# Designing a minibinder for a WYL domain-containing protein

The binder covers a surface of loops, helical segments and a short stretch of strand on a WYL domain-containing protein from Actinomycetes. This patch combines exposed tryptophans, small residues and charged side chains. All structures and binding outcomes here are predictions from modeled complexes, not measurements.

Target sequence: MAAYVTGRFRGSHGSGDWPCRGEVILDLPATVVSRHTREGIVEELAPDRCRLVLGSWSWPGLAAAIGMFDADIEVVGPAELRHAFAHLAHRYRRAGQCSGLQAGGEGPRGSAR

Starting binder: SSLLEVMRELYRNRDNVEEIVRILRRNGVPEEMIQFFRRKYPNDPEYMLEKLMFDLQFYGFREQ

Structure prediction before any mutation:
């Protein structure tokens, strides 16, 4: 019954042990990716490019785990994984922004009040 | 208790699956999650805990 809350997968290996499973293409050699994730299915597509099928307890957890790779990521699917990456992208964008700037020169207290 | 405090307590008990389970239940982790990870790693409580702690960030706890 472990999958009831998050994913509804039956938990059988090969097709759904984890409740949330996704497929991505990474711009990394299959050998590099295989060393980092022993539970994923990794297929070489080219010397510097591979397909990864990986599962997790949750979609945000899956996106975070895949995001540990320092490489471009193409989400093949499913849509839930794509949405999880979009959510992370918003958070990372905020973290990298020079926040506190307002457009133009109007400060909240730009002149004497 | 904060997520960090829970994780420290879990880590101190990392070689004792029964104590890990007690800590998780006490802190409101769903039974479904606990039993999934126990079944997946039945003979390696430290590895089970490592994988479970990663997912706790995204399931039942939020850092303040």
């Amino acid at each position: 019954m472990a999958a009831y809350v998050t994913g509804r997968f039956r938990g059988s290996h090969g097709s759904g042990d984890w409740p949330c499973r996704g497929e991505v293409i990474l711009d990394l050699p299959a050998t590099v990716v295989s060393r980092h994730t022993r539970e994923g299915i990794v297929e070489e597509l080219a010397p510097d490019r591979c397909r990864l099928v990986l599962g997790s307890w949750s979609w945000p957890g899956l996106a975070a785990a895949i995001g540990m790779f320092d490489a471009d990521i193409e989400v093949v699917g499913p849509a839930e994984l794509r949405h999880a990456f979009a959510h992370l992208a918003h958070r990372y964008r905020r973290a990298g922004q020079c926040s506190g700037l307002q457009a133009g020169g109007e400060g909240p207290r730009g002149s004497a009040r | 208790s904060s997520l960090l405090e829970v994780m420290r307590e879990l880590y101190r008990n990392r070689d004792n699956v029964e104590e890990i389970v007690r800590i998780l239940r006490r802190n409101g982790v769903p039974e479904e999650m606990i039993q999934f990870f126990r079944r997946k790693y039945p003979n390696d409580p430290e590895y089970m805990l490592e994988k479970l702690m990663f997912d706790l960030q995204f399931y039942g706890f939020r850092e303040q």

The binder, 64 residues long, faces the target with its helices 3 and 4. Every mutation is in the binder. Each mutant is built on the best design so far and compared with it, and its mutations are carried forward only if it does better.

## 1. F37L + R39W

Problem: What happens when F37L + R39W shrinks one side chain and adds an aromatic ring in helix 3?

Solution: Predicted affinity decreases sharply. Binder Phe37 lay against target Trp18 and Trp57, while binder Arg39 had no consistent partner. The mutant has no reliable bound position. Leucine may cover the tryptophans poorly, but the added tryptophan could also be responsible.

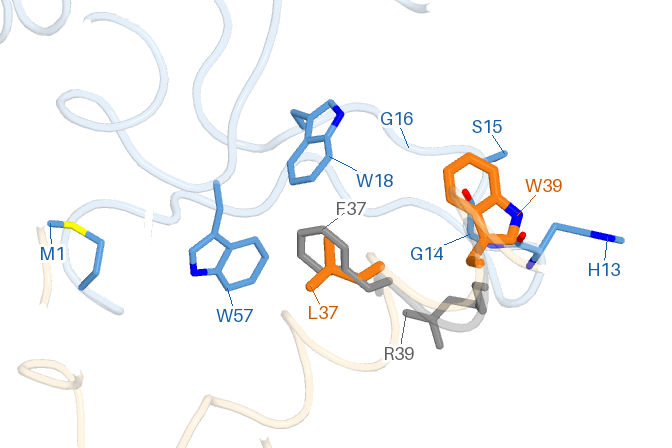
F37L + R39W near target Trp18 and Trp57, with old side chains gray, new ones orange and target residues blue. Dashes in these pictures mark polar contacts in a single prediction; only those that persist from model to model count as bonds in the text.

## 2. D55E

Problem: Does it matter if D55E lengthens an acidic side chain in helix 4 by one carbon?

Solution: The mutation is predicted to improve binding. Binder Asp55 hydrogen-bonded to target Ser56 and rested on Trp57. Glu55 does both and adds hydrogen bonds to target Ser58 and the Trp57 backbone, probably because its carboxylate reaches farther. Binder Asp44 also gains a salt bridge to target Arg38. D55E is carried forward.

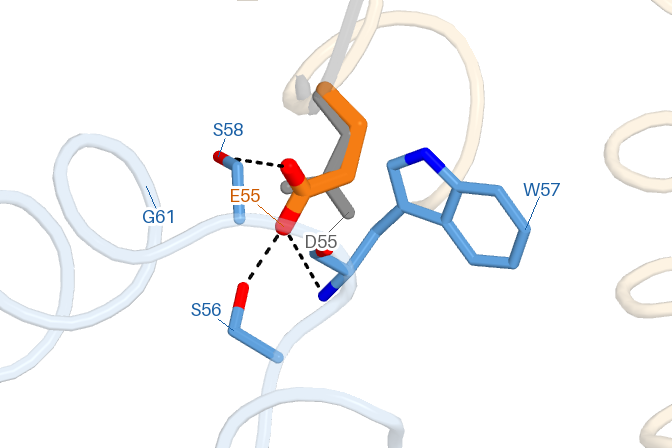
D55E beside target Ser56, Trp57 and Ser58.

## 3. E55R + F58Y

Problem: How does helix 4 respond to a charge reversal and an added hydroxyl, E55R + F58Y?

Solution: Predicted binding is far weaker, and the complex cannot be modeled with confidence. Arginine cannot accept hydrogen bonds as binder Glu55 did. Tyrosine brings a polar group where binder Phe58 covered target Pro60, Gly61 and Ala64. Either could be costly.

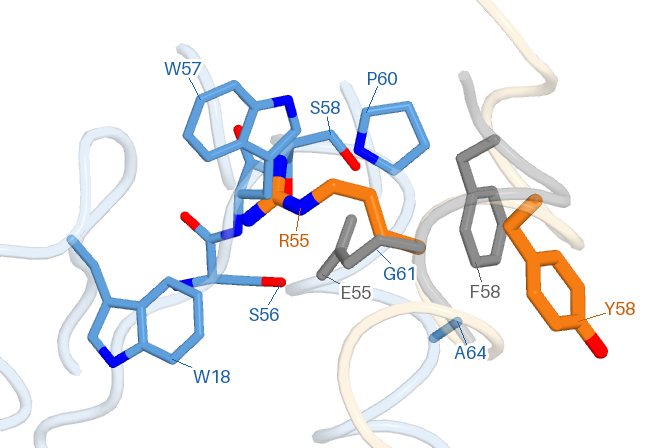
E55R + F58Y overlaid on the earlier pose, near target Ser56, Trp57, Pro60 and Ala64.

## 4. D44E + Y59V

Problem: What follows when D44E + Y59V lengthens a loop acid and trims a side chain in helix 4?

Solution: Predicted affinity increases. Binder Glu44 retains the salt bridge Asp44 made with target Arg38. Binder Tyr59 had no consistent contact once Glu55 was in place, and Val59 only grazes target Trp57 and Ser58. Better reach or reduced bulk might help, though the two are not separated. Both mutations are kept.

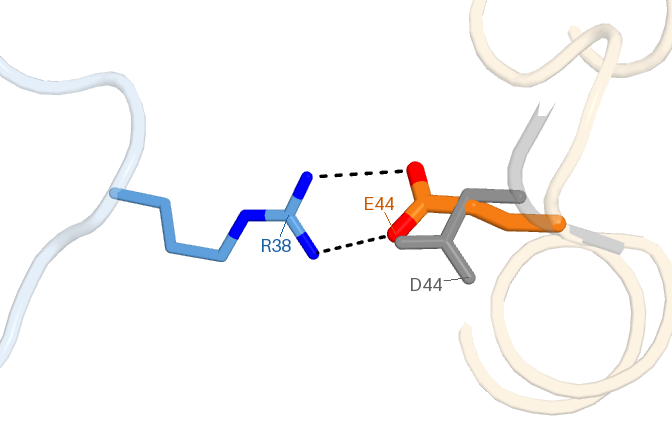
D44E beside target Arg38.

## 5. D15G + P42A

Problem: What is the effect of two loop mutations, D15G + P42A?

Solution: Predicted binding is stronger, although neither position holds a contact before or after. Binder Glu55 settles against target Ser56 but loses a hydrogen bond to the Ser58 backbone. Binder Phe36 leaves target Pro19, and binder Phe37 leaves target Trp57. These changes do not explain the gain. Both mutations join the best design so far.

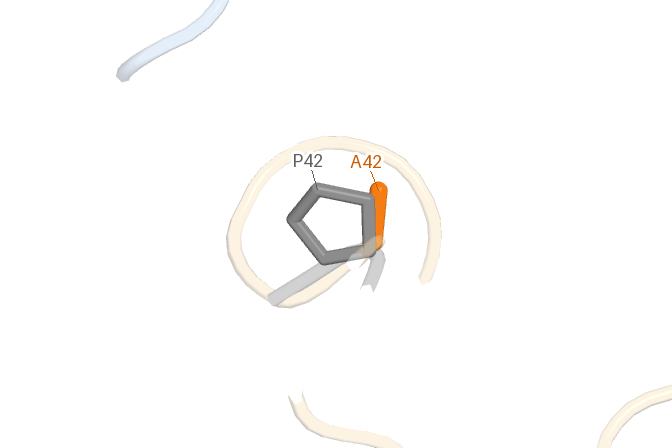
P42A, with the old binder overlaid on the new pose and no target residue close enough to draw.

## 6. Y47K + V59Y

Problem: How does Y47K + V59Y fare, adding a positive charge to helix 4 and restoring an earlier tyrosine?

Solution: It is predicted to impair binding severely. Binder Tyr47 lay against target Arg38, whereas Lys47 forms a salt bridge with target Glu39. Binder Tyr59 reaches target Tyr4. Meanwhile, binder Glu44 loses its bridge to Arg38, and binder Tyr41 stops packing against Glu39. The new ion pair may come at the expense of the surrounding network.

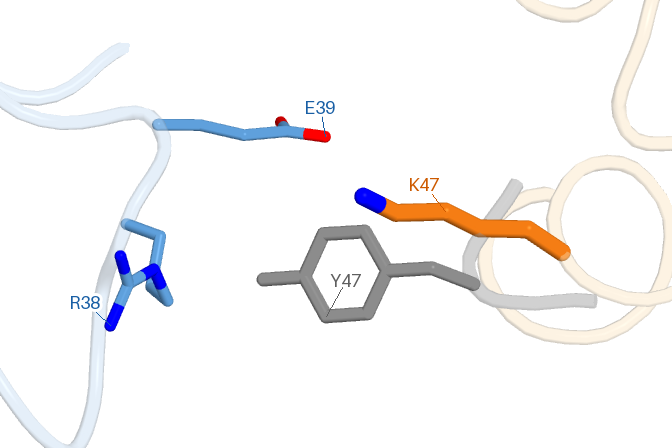
Y47K near target Arg38 and Glu39.

## 7. F36E + F37G

Problem: What if F36E + F37G replaces neighboring phenylalanines in helix 3?

Solution: Predicted affinity falls steeply, and no dependable pose emerges. Binder Phe36 covered target Gly16, Asp17, Trp18 and Trp57, and binder Phe37 also met Trp18. Glutamate may be repelled by Asp17, while glycine offers no side chain for packing and tends to destabilize helices.

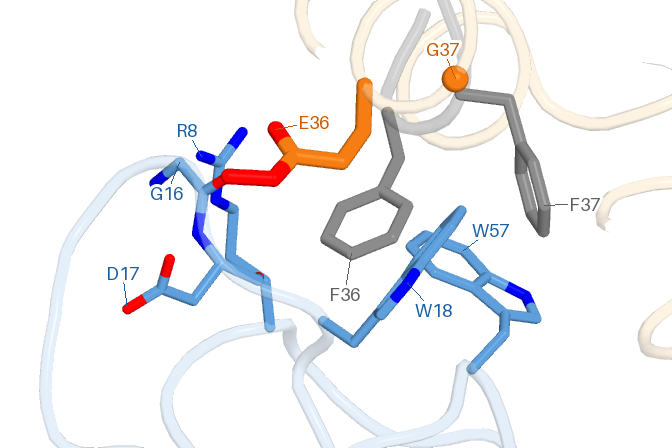
F36E + F37G near target Asp17, Trp18 and Trp57.

## 8. M33I + F58Y

Problem: What comes of M33I + F58Y, a branched side chain in helix 3 and a hydroxyl in helix 4?

Solution: Predicted binding is much weaker. Binder Ile33 touches target Trp57, as Met33 did, and also Phe9. Binder Tyr58 keeps phenylalanine's partners, target Pro60, Gly61 and Ala64. Yet the binder shifts, and its Glu32 leaves Trp57. Similar contacts may conceal a poorer fit at either position.

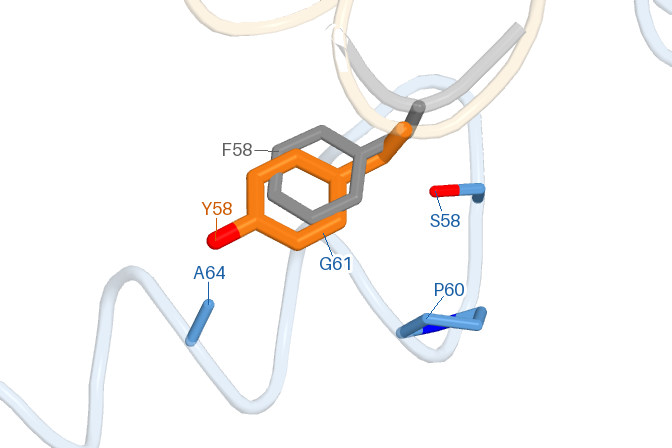
F58Y near target Pro60, Gly61 and Ala64, with the old binder overlaid on the new pose.

## 9. E44V + K51A

Problem: What happens when E44V + K51A removes a negative charge from a loop and a positive one from helix 4?

Solution: Predicted affinity decreases. Binder Val44 cannot bridge to target Arg38 and only brushes Phe9, while binder Ala51 loses lysine's marginal contact with target Glu39. Binder Glu50 now pairs with Arg38, and binder Lys40 with Glu39. These substitute salt bridges may soften the loss.

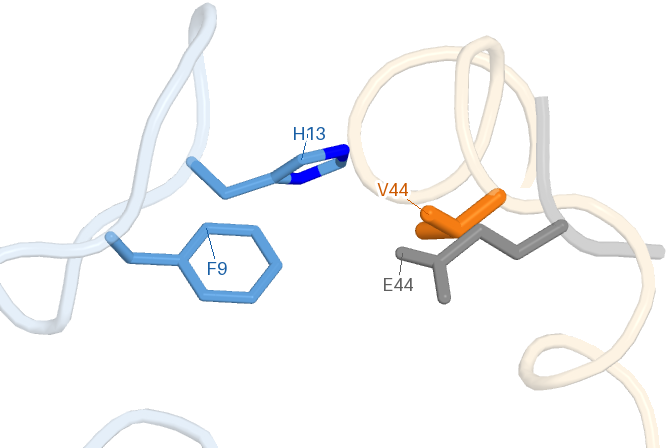
E44V near target Phe9 and His13, with the old binder overlaid on the new pose.

## 10. F36R + Y41P

Problem: How does helix 3 take an arginine and a proline, F36R + Y41P?

Solution: The pair is predicted to impair binding greatly, leaving the binder's placement uncertain. Arginine might seem suited to target Asp17, but it removes the binder Phe36 ring from target Trp18 and Trp57. Proline cannot make binder Tyr41's hydrogen bond to target Glu39 and may distort the helix.

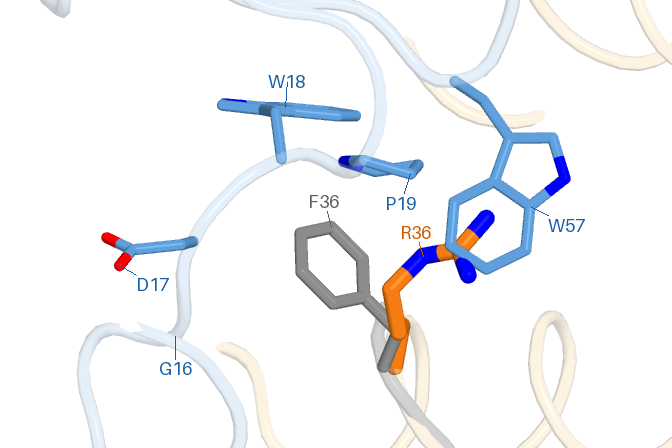
F36R overlaid on the earlier pose, near target Asp17, Trp18 and Trp57.

## 11. M33G + F58V

Problem: What is the result of making helices 3 and 4 less bulky with M33G + F58V?

Solution: Predicted binding weakens greatly. Binder Gly33 loses methionine's contact with target Trp57, and binder Val58 reaches target Ala64 but no longer Pro60 or Gly61. The binder moves, picking up contacts near the target's N-terminus while losing its Phe37 packing on target Trp18 and its Tyr41 hydrogen bond to target Glu39. The larger side chains probably helped seat the helices.

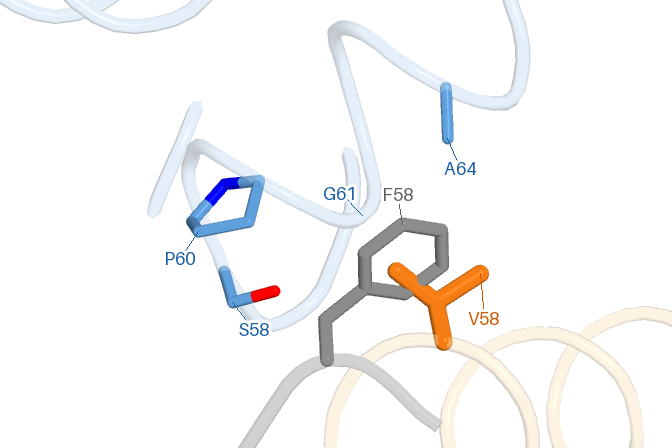
F58V beside target Pro60, Gly61 and Ala64.

## 12. G15D + E55Y

Problem: What does G15D + E55Y do by restoring a loop aspartate and placing a ring in helix 4?

Solution: Predicted affinity drops sharply, with no convincing bound arrangement. Binder position 15 made no lasting contact, and earlier designs docked with aspartate there. Suspicion therefore falls on binder Tyr55, which may be too bulky to reproduce glutamate's hydrogen bonds to target Ser56 and the Trp57 backbone.

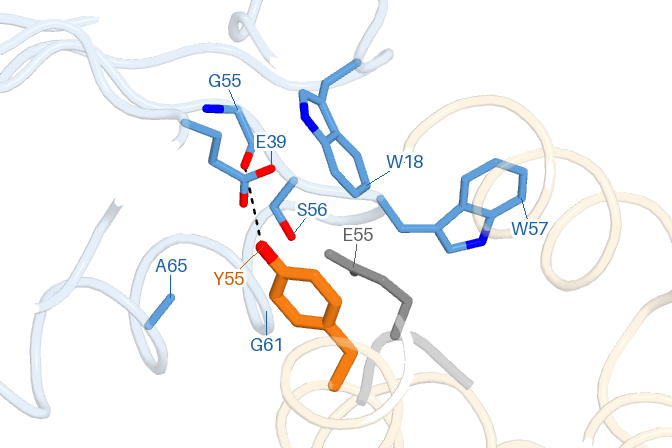
E55Y near target Trp18, Ser56 and Trp57.

## 13. M33Y + E55I

Problem: How does M33Y + E55I fare, with an aromatic residue in helix 3 and an aliphatic one in helix 4?

Solution: Predicted binding is far weaker, and the model finds no trustworthy pose. Binder Met33 and Glu55 both rested on target Trp57. Tyrosine may crowd that ring, and isoleucine's side chain cannot form hydrogen bonds. Their separate effects are unresolved.

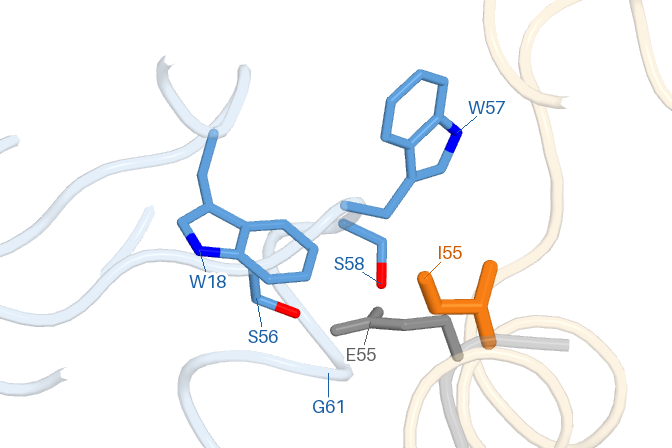
E55I overlaid on the earlier pose, near target Ser56, Trp57 and Ser58.

## 14. R39K + E44I

Problem: What follows from R39K + E44I, which swaps basic residues in helix 3 and makes a loop position nonpolar?

Solution: A large decrease in affinity is predicted, and the docking becomes unreliable. Binder Arg39 had no regular partner, and lysine preserves its charge. Removing binder Glu44's salt bridge to target Arg38 is the likelier cause, although the contacts do not explain why this mutant suffers more than the one with valine there.

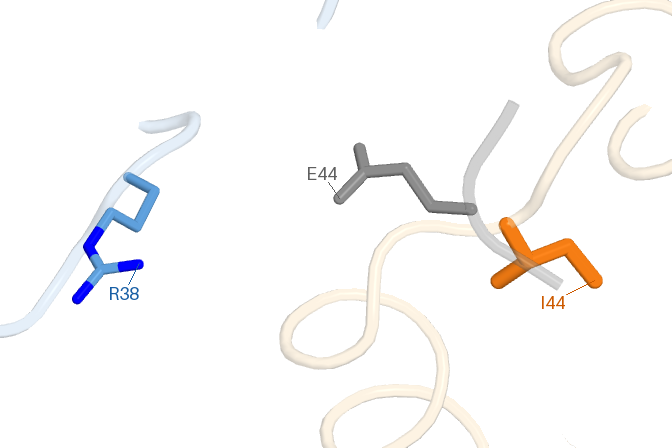
E44I near target Arg38.

## 15. Y41Q + Y47F

Problem: What if Y41Q + Y47F replaces a tyrosine in each of helices 3 and 4?

Solution: This is predicted to impair binding heavily. Binder Tyr41 packed against and hydrogen-bonded to target Glu39, but Gln41 makes no sustained contact. Binder Phe47 lies against Glu39 rather than target Arg38, and binder Glu44 loses its salt bridge. The tyrosines may help organize this charged region by combining rigid rings with hydroxyls.

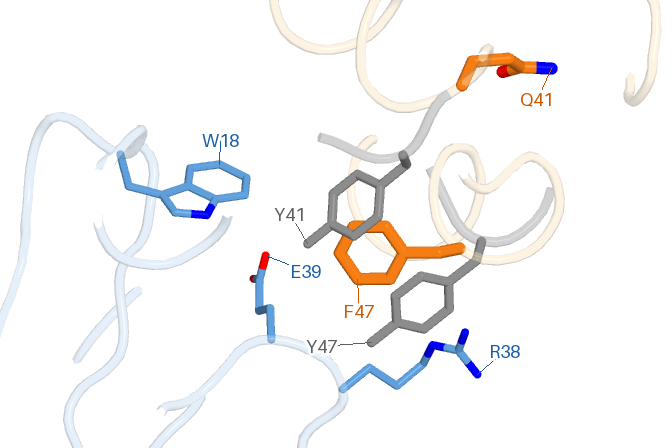
Y41Q + Y47F near target Trp18, Arg38 and Glu39.

## 16. E55R

Problem: What does E55R do on its own?

Solution: Predicted affinity decreases greatly, and no well-defined complex results. A long, positive hydrogen-bond donor apparently cannot replace the binder's carboxylate beside target Ser56 and Trp57. This mutation could by itself account for the outcome of mutant 3.

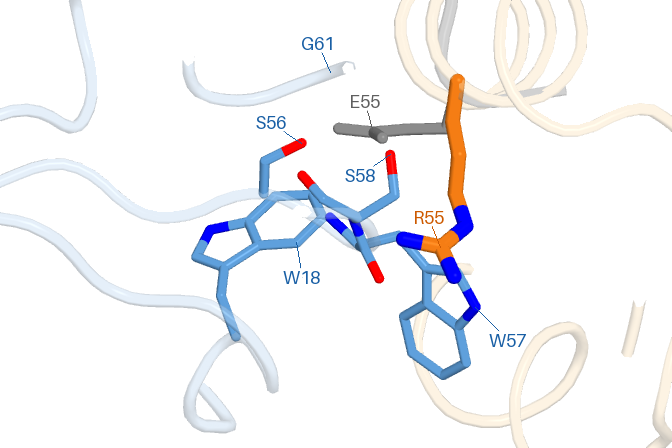
E55R overlaid on the earlier pose, near target Ser56, Trp57 and Ser58.

## 17. E55H

Problem: How does a small polar ring, E55H, compare with glutamate?

Solution: Predicted binding is much weaker. Binder His55 still hydrogen-bonds to target Ser56 and packs against Trp18, Ser56 and Trp57, but the hydrogen bond to the Trp57 backbone disappears. The extra packing seems a poor substitute for a carboxylate that reaches the backbone.

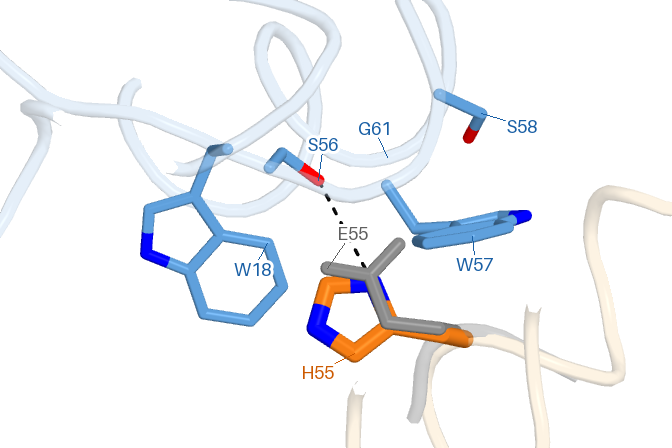
E55H beside target Trp18, Ser56 and Trp57.

## 18. N43G + G60L

Problem: What happens when N43G + G60L introduces one loop glycine and replaces another?

Solution: Predicted affinity increases. Neither position touches the target consistently, before or after. However, binder Lys40 gains a salt bridge and binder Tyr47 a hydrogen bond, both to target Glu39. Altered loop geometry may position them better, though neither mutation can be credited alone. Both are kept.

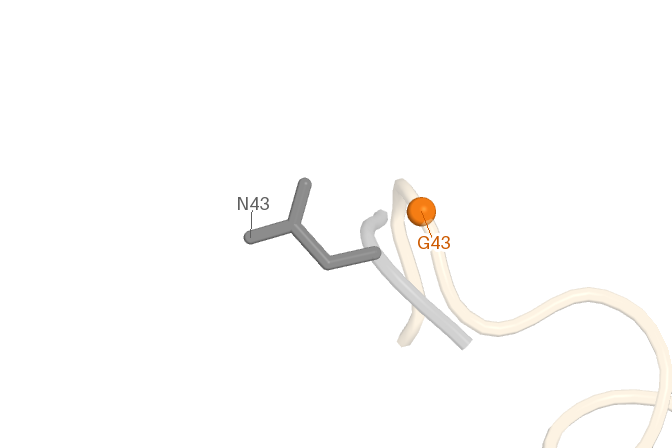
N43G, with no target residue close enough to draw.

## What this target wants from a binder

Mutant 18 is the best design overall, carrying D15G + P42A + N43G + D44E + D55E + Y59V + G60L. Its interface is modeled with confidence, and its predicted binding is far stronger than that of the starting binder.

Final binder: SSLLEVMRELYRNRGNVEEIVRILRRNGVPEEMIQFFRRKYAGEPEYMLEKLMFELQFVLFREQ

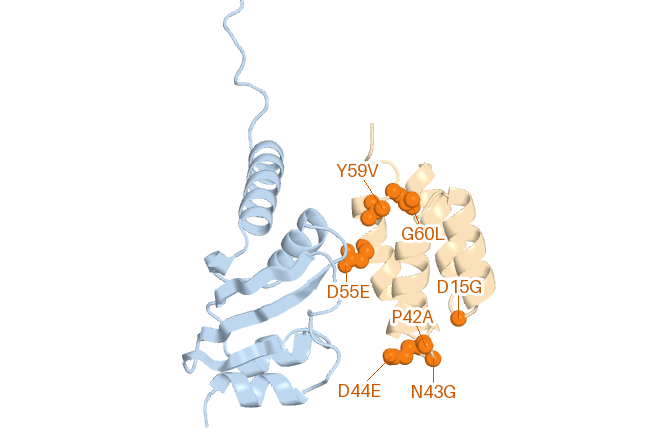
The final complex, with the target pale blue, the binder pale orange and side chains that differ from the start as orange spheres.

The predictions favor broad nonpolar side chains over target Trp18 and Trp57, supplied by binder Met33, Phe36 and Phe37. Binder Phe54 and Phe58 cover the small helical residues Pro60, Gly61, Ala64 and Ala65 of the target, although position 54 was never varied.

The clearest preference is for glutamate at binder position 55, hydrogen-bonding to target Ser56 and the Trp57 backbone. In the charged region, the models favor an acid at binder position 44 for target Arg38, and binder Tyr41 and Tyr47 around target Glu39. Binder Lys40 bridges to target Asp17 and Glu39.

The predictions argue against shrinking or charging the hydrophobic core of the interface, giving up the acids at binder positions 44 and 55, or replacing those tyrosines, though most of this evidence comes from paired mutations. They favor preserving that network while adjusting the loops around it.